The binder covered a surface of large ribosomal subunit protein uL23 made up of a short strand near the N-terminus, the adjoining loops and helices, and the C-terminal tail. This surface mixed aliphatic and aromatic side chains with charged ones. The binder was a 78-residue minibinder that met it with two helices.

Target sequence: MDARDIIKRPVVTEESTSILDDKKYTFEVDTRATKTQVKYAIEEIFDVKVAKVNVMNYKGKLKRMGRYAGYTNKRRKAIVTVTADSKEIQFFEV

Starting binder sequence: HHMSREERERELMILEIRLRLPRLYHRGLVELYREVRRRMAAGRDTKKARRLARRLERLIRRARRMIKKIMRQIRRFQ

Structure prediction before any mutation:
Amino acid sequence: MDARDIIKRPVVTEESTSILDDKKYTFEVDTRATKTQVKYAIEEIFDVKVAKVNVMNYKGKLKRMGRYAGYTNKRRKAIVTVTADSKEIQFFEV
Amino acid sequence: HHMSREERERELMILEIRLRLPRLYHRGLVELYREVRRRMAAGRDTKKARRLARRLERLIRRARRMIKKIMRQIRRFQ
């Protein structure tokens, strides 16, 4: 799986913005992505050193269309922490 | 033409990936900023909300500058 396919978009919320000072960056990632895949993708894209990755899954909303029902908008988020001696991810610089 | 076609295509692809994420970040920052400003206008103008608004303004400017820098790199490459 290509790094482009693993890292979908930055997640921008009050919480994700508040943790930038701790060198923690939040991304939406591929629903199949492992912590290791996210780590290497971030390191490749941004040329940084990742200390850890925490992942969270979201089922989305139950949606009914006539007799069909299923969850839509499944999402996976990752909080990436870079090491203390790593540079920041450039476009997040404060 | 001192660069191979394959090298040129690869470097453009890397720059386009590097442009996509800052653009999405900028859009998300603007959306969050508008939400915070609406909250403040609705009477929830707290010290925390004001600090967040100022930080978002700064981050929006920085994201915009990064986008412009990468776009200049792409243009020079062509």

All structures and binding outcomes described here were computed, not measured. Each candidate was made from the best design so far and compared with it, and its mutations were carried forward only where stated. Mutated residues always belong to the binder.

## Candidate 1: R18I/L21I/V36F

In the first helix, L21 rested against target I7, F46 and F91, while R18 grazed target I45 and V36 grazed target E14. Against the starting design, the R18I/L21I/V36F variant was predicted to bind more weakly. I21 exchanged target I7 for P10, and F36 settled against target E14. A β-branched side chain may have suited the helix less well at 21, although no mutation was tested alone.

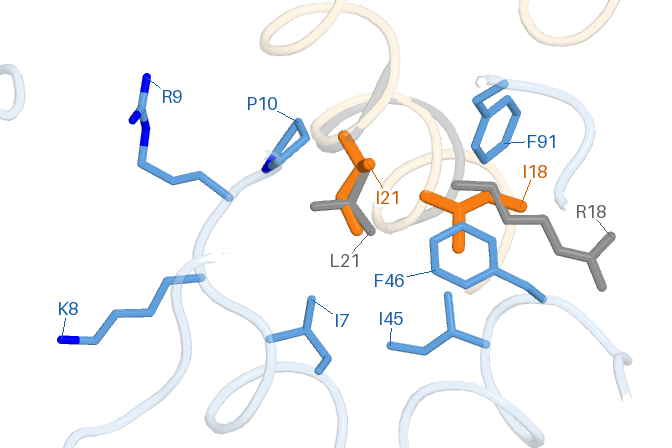
L21I and R18I beside target I7, P10, I45, F46 and F91, with old side chains in gray, new ones in orange and target residues in blue. Each close-up shows one of several predicted models, with close polar atoms joined by dashes; the text counts only contacts that most of the models share.

## Candidate 2: L21E/L32K

L21E/L32K put charges in place of two leucines, L21 on target I7, F46 and F91, and L32 on target V12, T13 and E14. The computed verdict was a severely impaired binder. It could not be placed reliably on the target, so no new contacts could be assigned. The cost of burying a carboxylate among hydrophobic residues was a plausible cause, though K32 may have contributed.

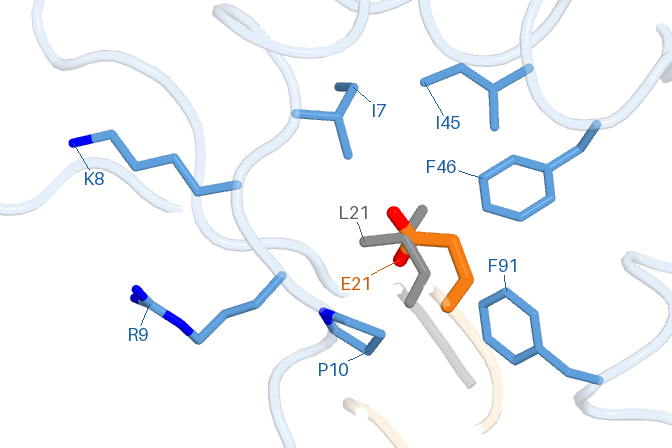
L21E shown with target I7, F46 and F91.

## Candidate 3: Y25L/L29F

Binder Y25 lay across target P10, V12, F91 and F92, and L29 also met target V12. Y25L/L29F left the modelled hold on the target far looser. L25 lost target V12, F29 reached target V12 and F92, and binder R20 lost its hydrogen bond to target I7. Position 25 may have needed a flat ring, or the bulkier F29 may have disturbed the fit.

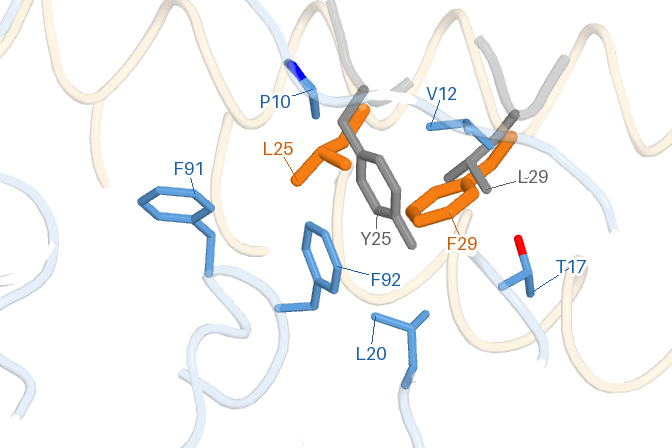
Y25L and L29F near target P10, V12, F91 and F92.

## Candidate 4: M13F/Y25R/R39E

These mutations replaced M13, which brushed target R4; Y25, on target P10, V12, F91 and F92; and R39, salt-bridged to target E14. Per the model, M13F/Y25R/R39E probably impaired recognition of the target. F13 leaned on target R4, and R25 bonded to the backbone of target F91 but lost V12. E39 made no lasting contact, and binder K48 took over the salt bridge. Exchanging a ring for a charge on a nonpolar patch was one likely cost.

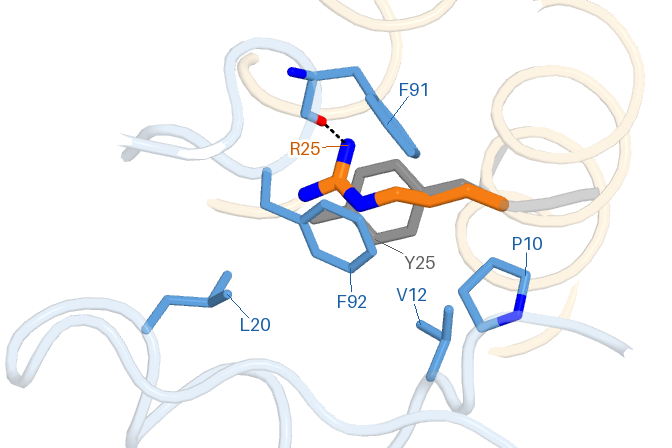
Y25R beside target P10, V12, F91 and F92.

## Candidate 5: L21P/G28N/L56A

L21 sat on target I7, F46 and F91, whereas G28 and L56 only skimmed target V12 and T17, respectively. The predicted interaction between the target and the L21P/G28N/L56A variant suffered greatly. The binder shifted, bringing P21 onto target F92 and N28 onto target V12, and binder I17 and R20 lost their contacts with target R4, I7 and K8. Proline, which lacks a backbone amide hydrogen, may have distorted the helix, especially next to binder P22.

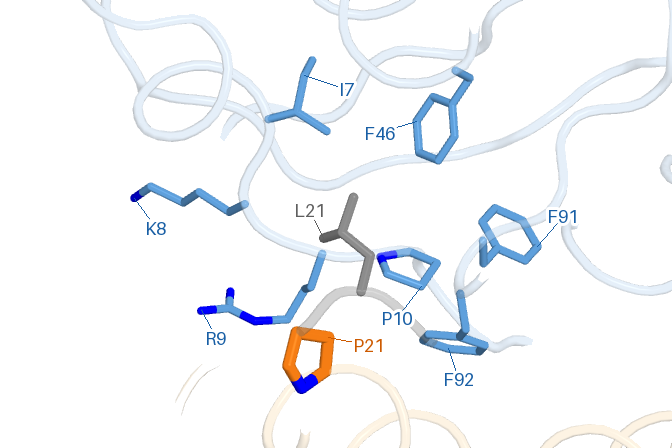
L21P among target I7, F46, F91 and F92.

## Candidate 6: L21Y/P22A

L21Y/P22A altered the leucine on target I7, F46 and F91 and the neighbouring proline on target F91. The variant's predicted affinity rose above that of the starting design, and it became the best design so far. Y21 kept the leucine's partners, added target P10 and I45, and hydrogen-bonded to the backbone of target I7, a bond that binder R20 gave up. A22 still met target F91, and binder R18 closed onto target I45. Broader packing, a more regular helix without proline, or both could explain the gain.

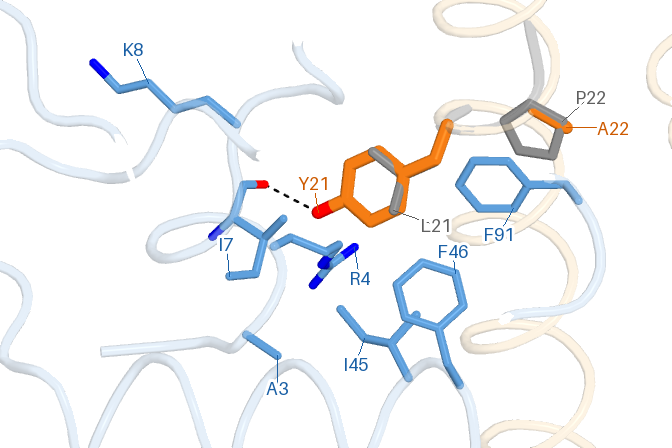
L21Y and P22A near target I7, I45, F46 and F91.

## Candidate 7: R10A/R20Q/Y21P

Binder R10 formed a salt bridge with target E44, R20 now only grazed target K8, and Y21 spanned the hydrophobic patch around target F46. Compared with the best design so far, R10A/R20Q/Y21P was expected to bind more weakly. A10 and Q20 had no stable partners, and P21 retained only target P10 and F91. Proline again seemed ill-suited to this helical site, though the lost salt bridge may also have mattered.

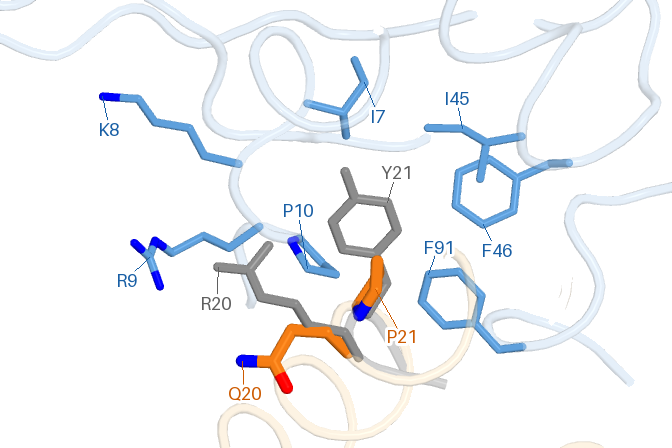
Y21P and R20Q beside target I7, K8, P10 and F91.

## Candidate 8: I17V/R18I/Y21M

Before mutation, I17 touched target R4 and I45, R18 met target I45 and F46, and Y21 bonded to the backbone of target I7. The model's verdict on I17V/R18I/Y21M was a roughly equivalent binder. V17 kept both partners, I18 lay on target F46 and F91, and M21 contacted target I7, K8, R9, F46 and F91. The tyrosine's hydrogen bond appeared dispensable, although a new salt bridge from binder R62 to target E93 may have compensated.

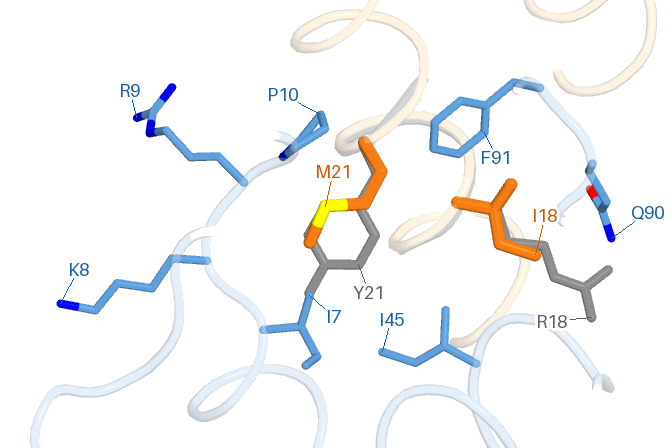
Y21M and R18I near target I7, K8, R9, I45 and F91.

## Candidate 9: M13Y/Y21L/R62N

M13 lay against target R4, Y21 covered the patch around target F46, and R62, in the second helix, touched target V94 and bonded to its backbone. M13Y/Y21L/R62N left the predicted hold on the target tighter, and all three mutations were carried forward. Y13 hydrogen-bonded to target D2 and rested on D2 and R4, while N62 bonded to the backbone of target Q90 and E93. The restored L21 touched only target I7 and F46. The new polar contacts plausibly supplied the gain, but their shares could not be separated.

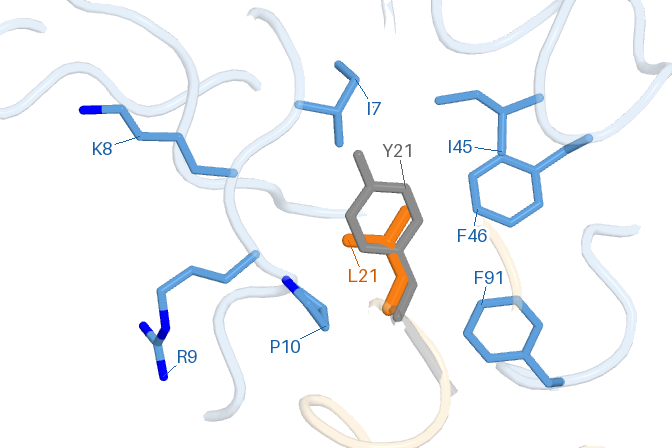
Y21L among target I7, P10, I45, F46 and F91.

## Candidate 10: Y13M/A22V

Y13M/A22V replaced the tyrosine on target D2 and R4 and the alanine on target F91. According to the model, this probably left recognition intact. M13 only brushed target R4 and E44, and V22 stayed on target F91. The bond to target D2 therefore seemed inessential, unless valine offset its loss.

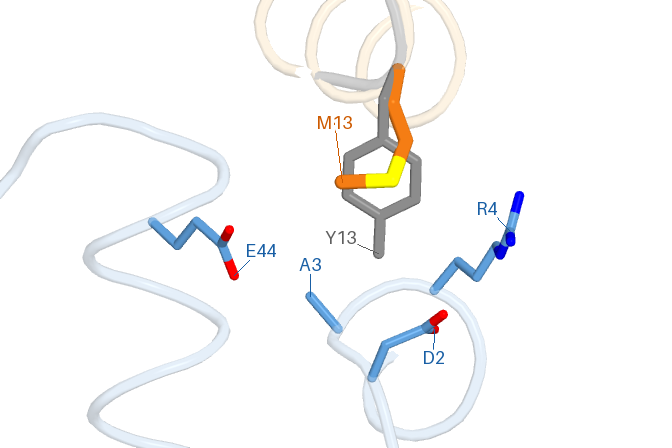
Y13M beside target D2, R4 and E44.

## Candidate 11: R10Y/L59H/N62Q

R10 paired with target E44, L59 rested on target V94, and N62 bonded to the backbone of target Q90 and E93. The computed interaction with the R10Y/L59H/N62Q variant was essentially unaffected. Y10 hydrogen-bonded to target E44 and H59 to the backbone of target F92, whereas Q62 made only glancing contacts. Bonds gained and lost along the target's tail may have balanced.

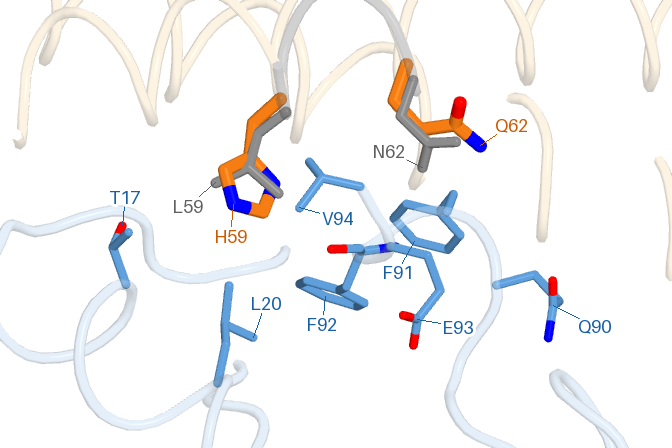
L59H and N62Q near target Q90, F92, E93 and V94.

## Candidate 12: R20K/Y25H

R20 bonded to the backbone of target K8, and Y25 covered target P10, V12, F91 and F92. The R20K/Y25H variant's predicted affinity stayed about level with the best design so far. K20 lost the hydrogen bond, and H25 kept only target P10 and F92. Set beside the leucine and arginine variants, this suggested that an aromatic ring at 25 mattered more than the breadth of its contacts.

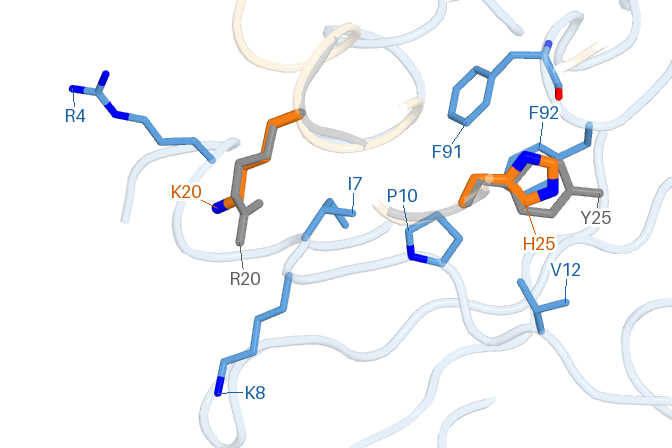
Y25H and R20K beside target K8, P10, V12, F91 and F92.

## Candidate 13: R18K/L56N/K69Q

R18 lay on target I45 and bonded to its backbone, while L56 and K69 skimmed target T17 and Q90, respectively. The R18K/L56N/K69Q variant and the best design so far were predicted to bind about equally. K18 met target I45 and F91 without the bond, and N56 and Q69 had no steady partners. Lysine's aliphatic stem apparently sufficed, and the other two positions seemed peripheral.

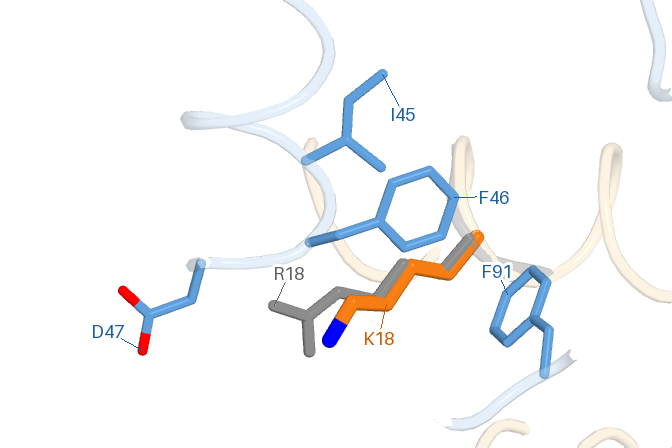
R18K near target I45, F46 and F91.

## Candidate 14: A22V/R39H/L56E

A22 touched target F91, R39 was salt-bridged to target E14, and L56 grazed target T17. For A22V/R39H/L56E, the computed verdict was a comparable binder. V22 remained on target F91, but neither H39 nor E56 engaged the target. The salt bridge probably contributed little, as is common for ion pairs exposed to water.

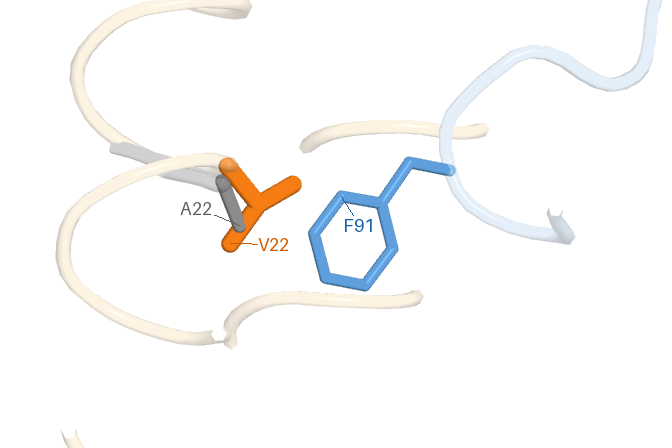
A22V beside target F91.

## Candidate 15: R20Y/A22V/R58Q

R20 bonded to the backbone of target K8, A22 met target F91, and R58 leaned on target V94. R20Y/A22V/R58Q left the modelled hold much as it was. Y20 scarcely reached target K8, while V22 and Q58 preserved their predecessors' packing. The backbone bond from position 20 again appeared expendable.

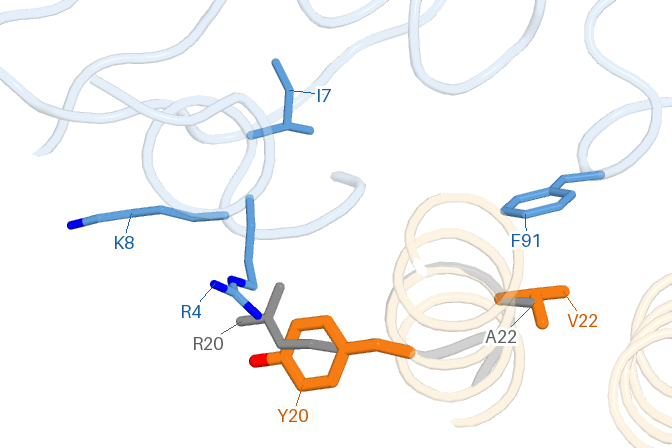
R20Y and A22V near target I7, K8 and F91.

## Candidate 16: I17V/R18Y/R55E

I17 contacted target R4 and I45, R18 held target I45, and R55 bonded to the backbone of target T17 and paired with target D21. In the model, I17V/R18Y/R55E probably preserved recognition of the target. V17 kept target I45, Y18 spread over target I45, F46 and F91, and E55 brought a like charge near target D21. The added aromatic packing may have offset that repulsion, or the charge may have mattered little.

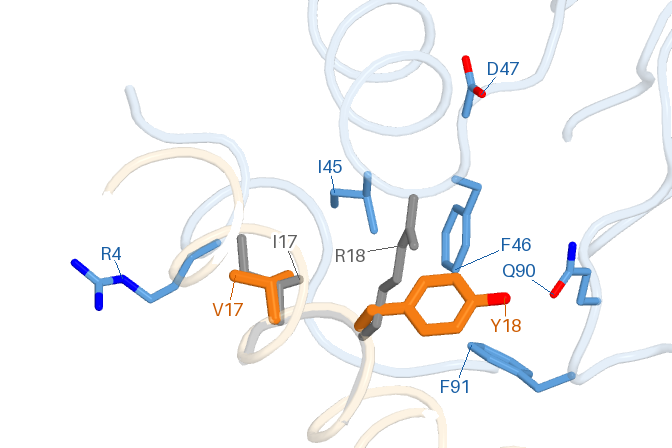
R18Y and I17V beside target R4, I45, F46 and F91.

## Candidate 17: L21S/N62H

L21 sat on target I7 and F46, and N62 bonded to the backbone of target Q90 and E93. The predicted interaction with the L21S/N62H variant was largely unchanged. S21 touched target P10 and F91, and H62 kept both bonds while packing against target F91 and E93. Binder R18 also reached target F46. A large side chain at 21 was evidently not obligatory, perhaps because these added contacts compensated.

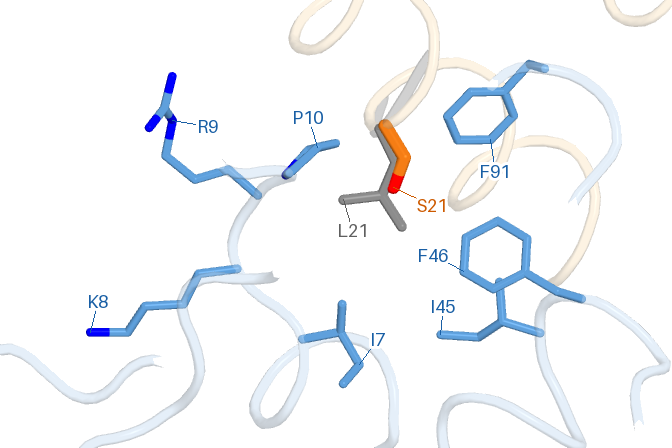
L21S among target I7, P10, F46 and F91.

## Candidate 18: L24A/L32A/V36D

L24 rested on target R9, L32 lay along target V12, T13 and E14, and V36 brushed target E14. The expected affinity of L24A/L32A/V36D remained roughly level with the best design so far. Both alanines made only faint contacts, and D36 had no stable partner. These leucines apparently added little, which hinted that candidate 2 had suffered more from its new charges than from lost packing at 32.

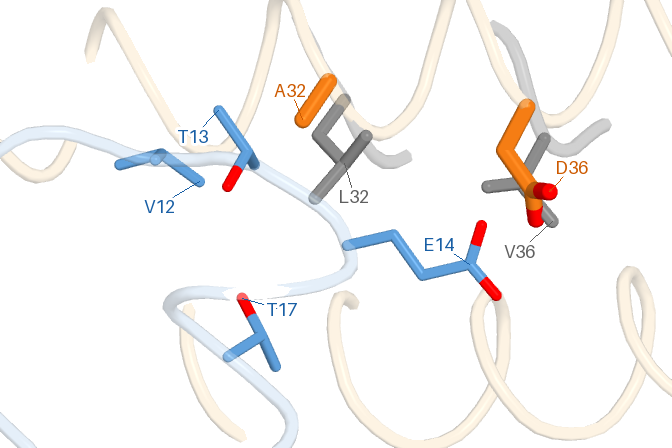
L32A and V36D near target V12, T13 and E14.

## The resulting design

The best design overall was candidate 9, which differed from the start by M13Y/P22A/R62N. It was predicted to bind far better than the starting design, and its interface was modelled with confidence.

Final binder sequence: HHMSREERERELYILEIRLRLARLYHRGLVELYREVRRRMAAGRDTKKARRLARRLERLIRNARRMIKKIMRQIRRFQ

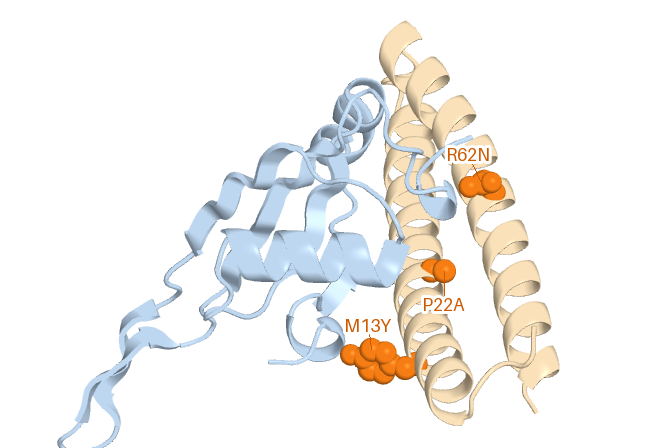
The final complex, with the target in pale blue, the binder in pale orange and the side chains that differ from the start as orange spheres.

Because mutations always came in groups, the preferences of single positions remained inferences. The interface appeared to centre on binder positions 21, 22 and 25, over target I7, P10, V12, F46, F91 and F92. The predictions favored an uncharged residue at 21 (leucine, tyrosine or methionine, with serine tolerated alongside H62), alanine or valine over proline at 22, and an aromatic ring, tyrosine or histidine, at 25.

Around this centre, they favored asparagine or histidine at binder position 62, bonding to the backbone of the target's tail, and accepted varied side chains at 18 that packed near target I45 and F46. Binder Y13 added a bond to target D2 but seemed replaceable, as did the outlying salt bridges and the leucines at 24 and 32. The changes to avoid were those that accompanied weaker predicted binding: proline, glutamate and possibly isoleucine at 21, leucine or arginine at 25, and perhaps phenylalanine at 29 or lysine at 32.